Fitting a minibinder to the edge of a cupin domain

The surface covered by this 75-residue minibinder is a patch of beta strands and short loops on a bacterial cupin type-2 domain-containing protein. It mixes exposed backbone with hydrophobic and charged side chains. All structures and binding effects described here are computed, and none has been tested in an experiment.

Target sequence: MTKNHFPAAEAETVDAGGGLTRKVGAYNDNLMCVEVSFETGTVAALHSHPHEQITYVVSGRFEFTVGEATYTVGPGDSLYKEPNIVHGATCLEAGVLIDMFTPHREDFL

Starting binder sequence: SPLRRRKVREAAEIIAEKYGVEPEDQELLVYVVVEIDGIIHIIVVLRFEDPEGEEKVVSVILSEEGITVLEGAEF

Predicted structure:
Amino acid sequence: MTKNHFPAAEAETVDAGGGLTRKVGAYNDNLMCVEVSFETGTVAALHSHPHEQITYVVSGRFEFTVGEATYTVGPGDSLYKEPNIVHGATCLEAGVLIDMFTPHREDFL
Amino acid sequence: SPLRRRKVREAAEIIAEKYGVEPEDQELLVYVVVEIDGIIHIIVVLRFEDPEGEEKVVSVILSEEGITVLEGAEF
Repeated sequence: MTKNHFPAAEAETVDAGGGLTRKVGAYNDNLMCVEVSFETGTVAALHSHPHEQITYVVSGRFEFTVGEATYTVGPGDSLYKEPNIVHGATCLEAGVLIDMFTPHREDFL
Repeated sequence: SPLRRRKVREAAEIIAEKYGVEPEDQELLVYVVVEIDGIIHIIVVLRFEDPEGEEKVVSVILSEEGITVLEGAEF
């Protein structure tokens, strides 16, 4: 049976350290939605993965590195990250992101 | 600027004490000044190789409320 409803109350909050927590939302094999919370000053270290990714800023303010470019983003802004592009972020003001992946991040499950 | 240079040095010295890595062996990645609820925060992000050979990225947040040190996280 296809699961269509992923209540927030059932989602596990994972402490990723350094002021970063994440919560996996809805997903299937091809799509995944993840809520990521940042404290001010938190750094998400530069890394890469084969998954395509969109990041949507719910709240806060962030400086993102995507490839060789940097962007200061705030609520309502979004970023596209192609497969294997190196990326990272510094949280300038505490806030929440929604990360969307295709295919799903199996390593988060 | 003189302020930036002084604050980056201050953050680097905090890292040196905590991780055993000389300021000269640290690379500045981010320097940002933000004001949140009337309080100025200076965020200094430094990259270095620790004594065990592992690359670290560390954020030092300096404010009138004190100093916070956060290790980089993966997501």

The binder lays a sheet across this patch. Its Val32 and Ile36 meet target Leu92 and Glu93, while its middle strands cover target Gly41 and Val43. Its tail forms backbone hydrogen bonds with target Val43 and Ala45. Each variant is made from, and compared with, the best design so far, called the baseline.

The variant p.Leu70Ser/p.Phe75Glu replaces two hydrophobic binder residues. Leu70, in the fourth strand, rests on target Gly18, and the terminal Phe75 touches target Leu20, Ala44 and His47. Predicted binding is weaker, and the starting design stays. The variant has no reliable modeled position on the target. Lost hydrophobic contact is a plausible cause, though the swaps cannot be judged separately.

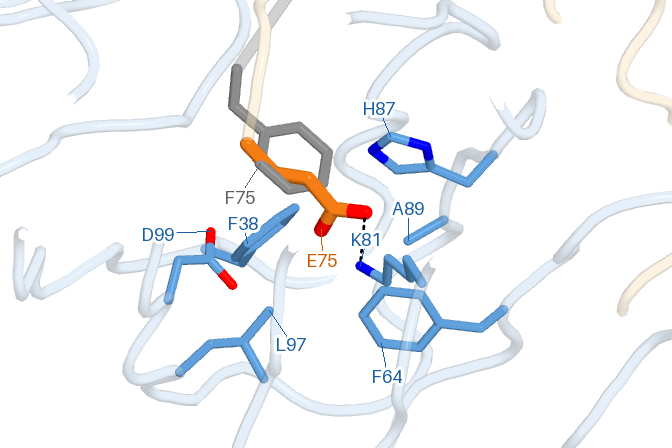
The p.Phe75Glu swap, with the old side chain in gray, the new one in orange, and target residues including Phe38, Lys81 and Asp99 in blue. Dashes in these pictures mark polar contacts in a single prediction; the text goes by what most predictions agree on, which may be fewer bonds.

With p.Phe75Tyr, the same ring beside target Leu20, Ala44 and His47 gains a hydroxyl. Predicted binding is improved, making this the baseline. Tyr75 keeps those neighbors, reaches target Val36, Phe38, Phe64, His87 and Leu97, and hydrogen bonds to target Asp99. Tyrosine seems to suit a largely hydrophobic pocket that also offers a polar partner.

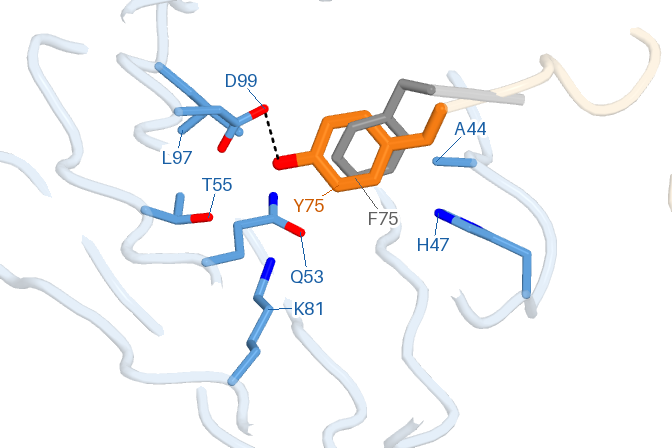
The p.Phe75Tyr swap among target residues including Ala44, His47 and Asp99.

Also in the tail, p.Ala73Val enlarges a residue that touches target Leu20 and pairs its backbone with target Val43 and Ala45. The variant is expected to be a stronger binder and is carried forward. Val73 preserves the pairing and adds target Gly17, although binder Tyr75 loses touch with target His47, Phe64 and His87. The branched side chain probably fills space that alanine leaves open.

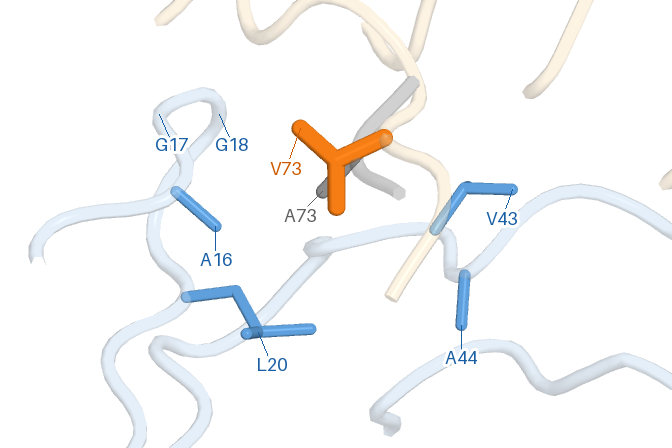
The p.Ala73Val swap beside target Gly17, Leu20 and Val43.

The swap p.Glu71Lys reverses a charge in the binder's fourth strand, where glutamate only grazes target Gly18. Predicted binding is much weaker, so Glu71 stays. Lysine is just as peripheral, and binder Val57 gains contact with target Val43. These contacts do not explain the loss, though a longer-range charge effect is possible.

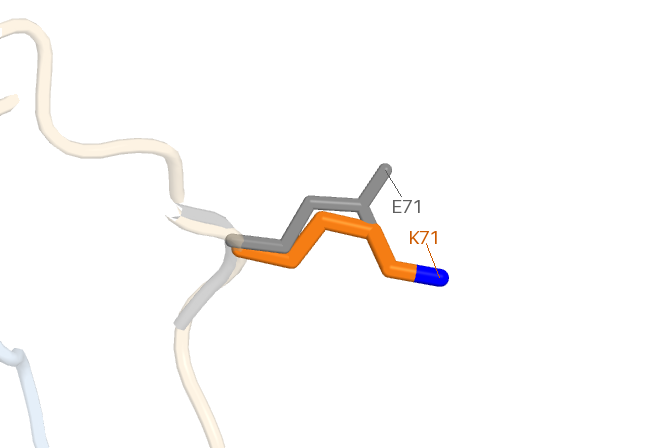
The p.Glu71Lys swap, with no target residue near enough to draw.

In the binder's third strand, p.Ser59Val replaces a serine that hydrogen bonds to the backbone of target Gly41. Predicted binding is sharply reduced, and the swap is dropped. No dependable bound arrangement emerges. Valine lacks the hydroxyl and adds bulk, either of which could matter so close to the target backbone.

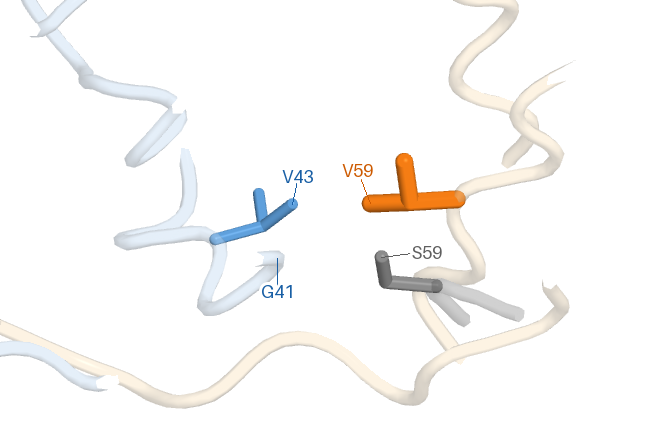
The p.Ser59Val swap next to target Gly41 and Val43.

The pair p.Ser59Phe/p.Tyr75Phe removes two binder hydroxyls, one bonded to target Gly41 and the other to target Asp99. This is expected to be a far weaker binder, and the baseline holds. Its placement is uncertain. Both changes are suspect, since the single swaps favor serine over valine at 59 and tyrosine over phenylalanine at 75.

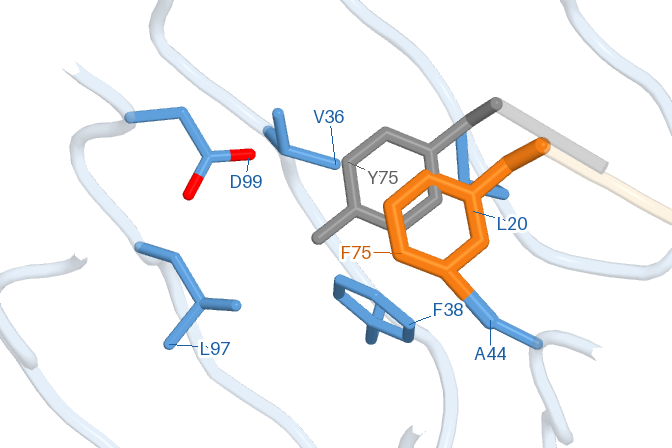
The p.Tyr75Phe swap with target Leu20, Val36, Phe38 and Asp99.

In p.Ile14Leu/p.Val73Ala, one swap alters a binder helix residue with no steady target contact, and the other trims the valine lying on target Gly17 and Leu20. Predicted binding is reduced, so neither is kept. Ala73 loses target Gly17 and the backbone bond to target Ala45, while binder Tyr75 trades target Leu20 for His47 and His87. This fits the earlier preference for valine, although the helix swap may contribute.

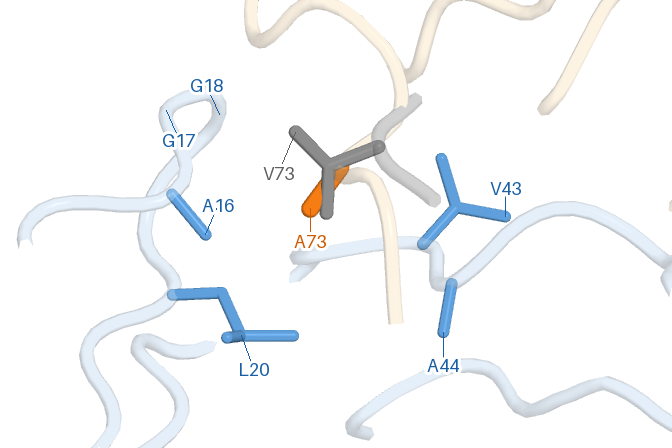
The p.Val73Ala swap near target Gly17, Leu20 and Val43.

On the binder's first strand, p.Val34Phe puts a ring where valine lightly brushes target Arg61 and Leu92. Predicted binding is much weaker, and valine remains. The model finds no convincing way to seat this variant, suggesting that a light contact need not mean there is room for a large side chain.

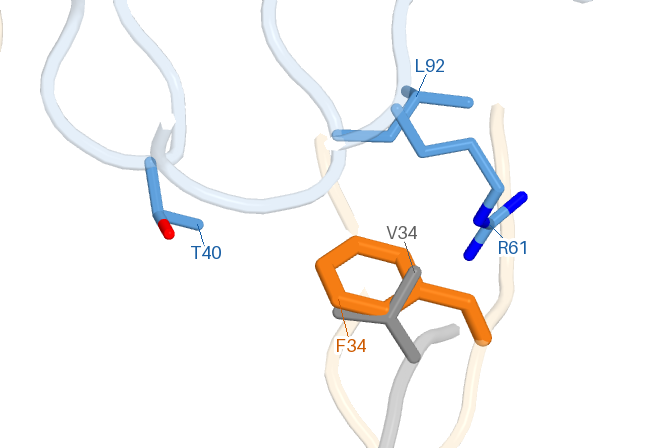
The p.Val34Phe swap with target Thr40, Arg61 and Leu92.

The variant p.Val32Leu/p.Leu70Met lengthens two hydrophobic binder side chains, which rest on target Leu92 and Gly18 respectively. It is expected to be a much weaker binder and is set aside. There is no trustworthy complex to inspect. Shape may matter as much as hydrophobicity at one or both sites.

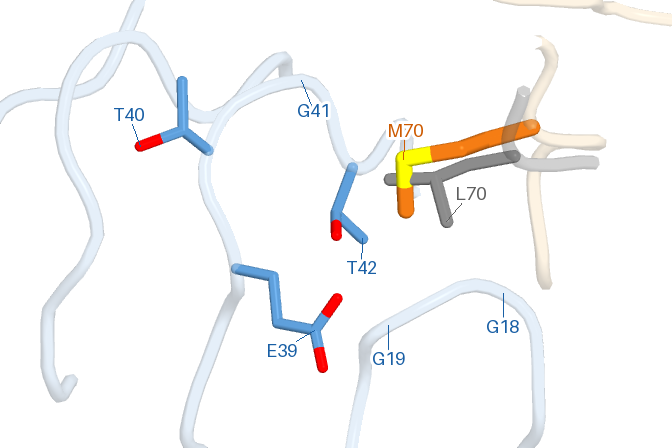
The p.Leu70Met swap near target Gly18, Glu39 and Thr42.

With p.Ile61Ala/p.Val73Phe, the binder residue covering target Gly41 shrinks, while the one against target Gly17 and Leu20 grows. Predicted binding is greatly reduced, leaving the baseline in place. The binding geometry is unresolved. Alanine could leave a gap, or phenylalanine could crowd the tail's backbone pairing.

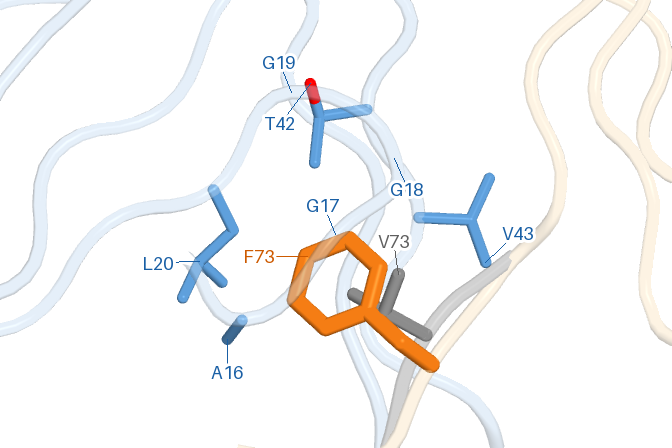
The p.Val73Phe swap beside target Ala16, Gly17 and Leu20.

The adjacent swaps p.Glu71Gln/p.Gly72Pro sit where the binder's fourth strand becomes its tail, at residues that only skim target Gly18 and Val43. Predicted binding is far weaker, and both are discarded. The model cannot place the binder with confidence. Proline may restrict the tail's path, and losing the negative charge at 71 may also count.

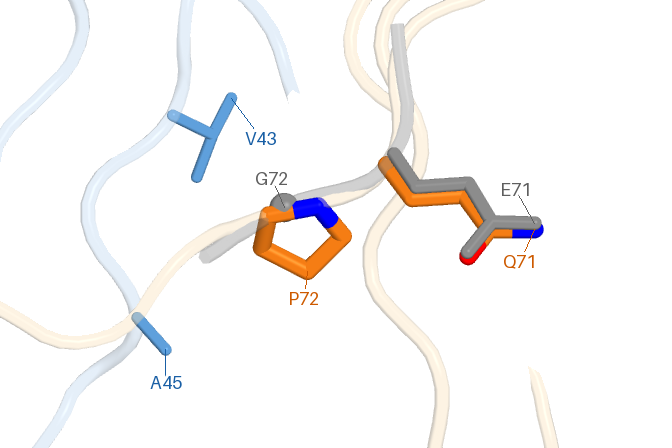
The p.Glu71Gln/p.Gly72Pro swaps with target Val43 and Ala45.

Back on the first strand, p.Val30Lys replaces a binder valine that scarcely reaches target Glu63 and Thr90. Predicted binding is stronger, and Lys30 joins the baseline. It lies against both residues and forms a salt bridge with Glu63. Its length and positive charge likely turn a marginal contact into a useful one.

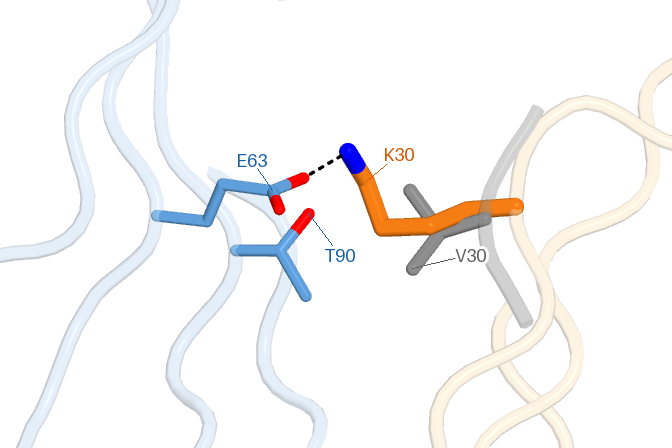
The p.Val30Lys swap facing target Glu63 and Thr90.

The pair p.Leu70Gln/p.Gly72Trp changes the leucine, now touching target Gly18 and Thr42, and the glycine at the fringe of target Val43. The result is expected to be a much weaker binder and is not kept. Yet Gln70 hydrogen bonds to target Glu39 and Thr42, Trp72 covers target Val43 and Ala45, and binder Val73 reaches target Ala16. The added contacts do not account for the outcome, although accommodating tryptophan might carry a cost.

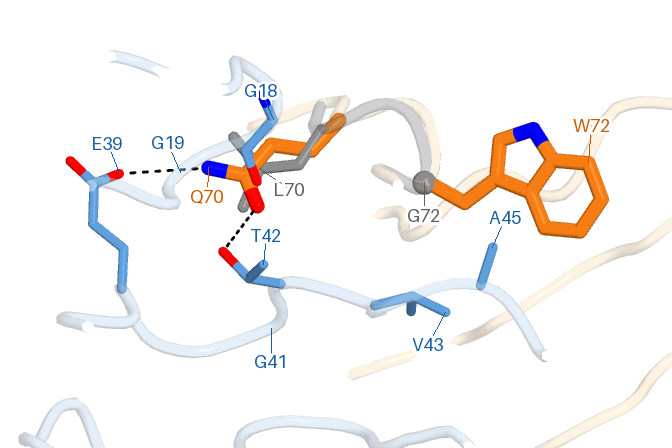
The p.Leu70Gln/p.Gly72Trp swaps along target Glu39, Thr42, Val43 and Ala45.

At the binder's tip, p.Tyr75Lys replaces the ring that sits among target Leu20, Val36, Phe38 and Ala44 and bonds to target Asp99. Predicted binding is weaker, so tyrosine stays. Lysine retains those hydrophobic neighbors and makes a salt bridge with Asp99, but comes close to target Lys81. Repulsion and the missing ring may outweigh the new charge pair.

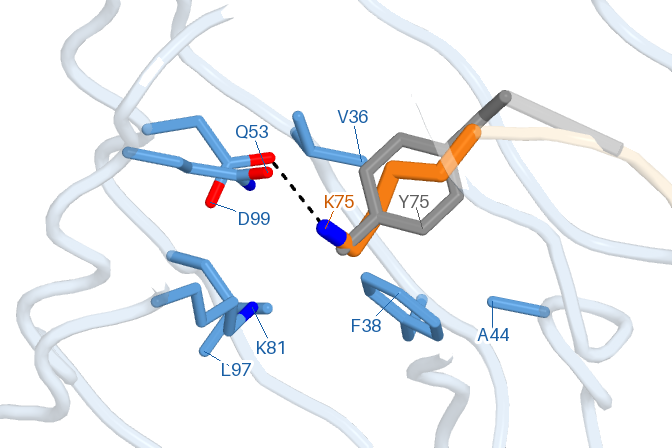
The p.Tyr75Lys swap among target Phe38, Lys81 and Asp99.

In the binder's second strand, p.Ile43Tyr enlarges a residue lying on target Gly41. Predicted binding is severely reduced, and isoleucine is retained. No reliable complex is modeled. A long aromatic side chain plausibly does not fit where the sheet approaches the target backbone.

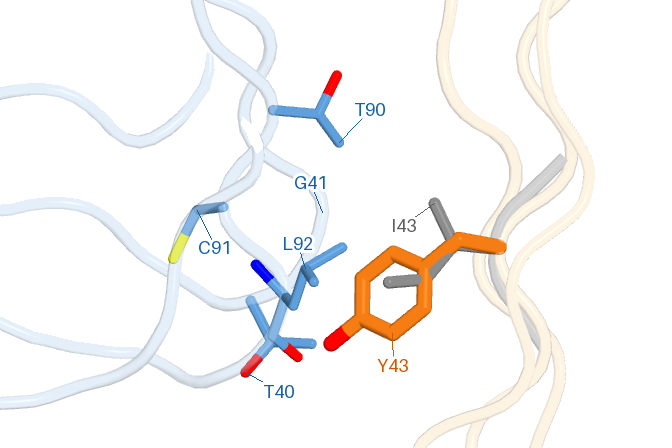
The p.Ile43Tyr swap laid onto the earlier design's pose, with target Thr40, Gly41 and Leu92.

The variant p.Leu70Arg/p.Gly72Ala again changes the leucine on target Gly18 and Thr42 and the glycine grazing target Val43. Predicted binding is improved, and both swaps enter the baseline. Arg70 lies along target Glu39 and Thr42 and hydrogen bonds to the backbone of target Thr40. Ala72 meets target Val43 and Ala45, and binder Val73 adds target Ala16. Arginine may suit this polar loop while alanine adds contact with little bulk, but neither can be credited alone.

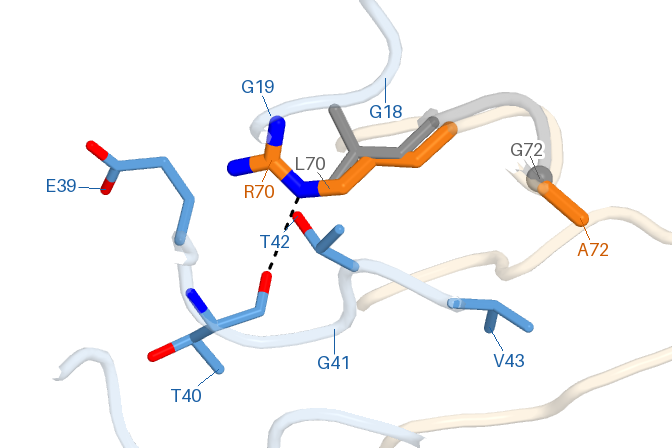
The p.Leu70Arg/p.Gly72Ala swaps beside target Glu39, Thr40, Thr42 and Val43.

The swap p.Glu71Asp shortens the acidic binder residue that brushes target Gly18. Predicted binding is essentially unchanged, and the baseline keeps glutamate. Aspartate makes the same faint contact. Taken with the lysine and glutamine variants, this suggests that charge matters more than length here.

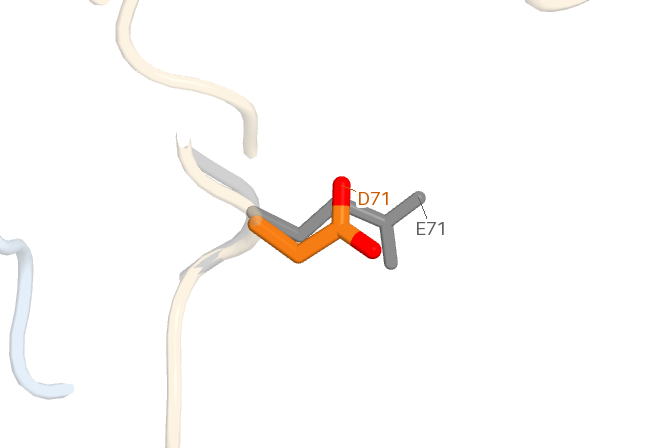
The p.Glu71Asp swap, with no target residue within drawing distance.

In p.Tyr31Phe/p.Ile61Val, a binder tyrosine with no steady target contact loses its hydroxyl, and the isoleucine on target Gly41 is shortened. Predicted binding is about the same, so neither is adopted. Val61 touches target Thr40 instead, and a slightly smaller branched residue appears tolerable.

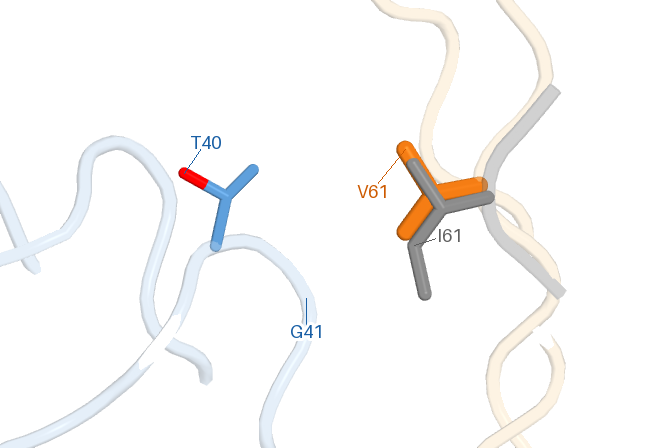
The p.Ile61Val swap next to target Thr40 and Gly41.

The best design of the series carries p.Val30Lys/p.Leu70Arg/p.Gly72Ala/p.Ala73Val/p.Phe75Tyr. It is expected to be a much stronger binder than the start, and its interface is modeled with confidence.

Its sequence is: SPLRRRKVREAAEIIAEKYGVEPEDQELLKYVVVEIDGIIHIIVVLRFEDPEGEEKVVSVILSEEGITVREAVEY

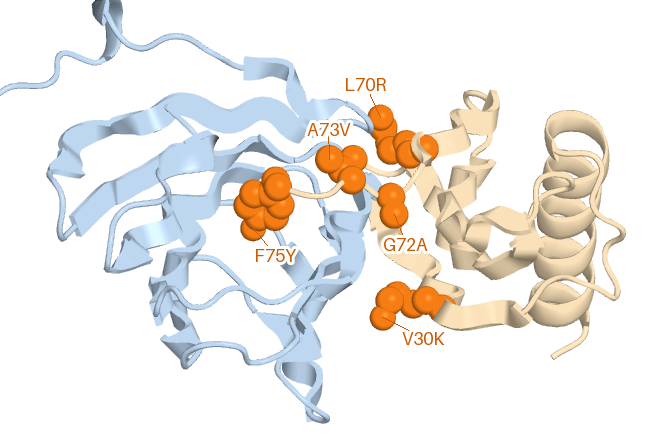
The whole final complex, with the target in pale blue, the binder in pale orange and side chains that differ from the start as orange spheres.

For this target, the predictions favor a compact, closely fitting sheet. Binder Val32, Ile36, Ile43, Val45 and Ile61 supply branched hydrophobic contacts around target Gly41, Val43, Leu92 and Glu93, while binder Ser59 offers a small hydrogen bond donor to the Gly41 backbone. In the tail, they favor valine at 73 beside the backbone pairing, and tyrosine at 75 to occupy the pocket and reach target Asp99. At the edges, they favor lysine at 30 opposite target Glu63, an acidic residue at 71, and arginine at 70 together with alanine at 72.

The predictions argue against aromatic rings at binder positions 34 and 43, valine at 59, and lysine at 71 or 75. Proline or tryptophan at 72 and phenylalanine at 59 or 73 also look risky, though that evidence comes only from paired swaps.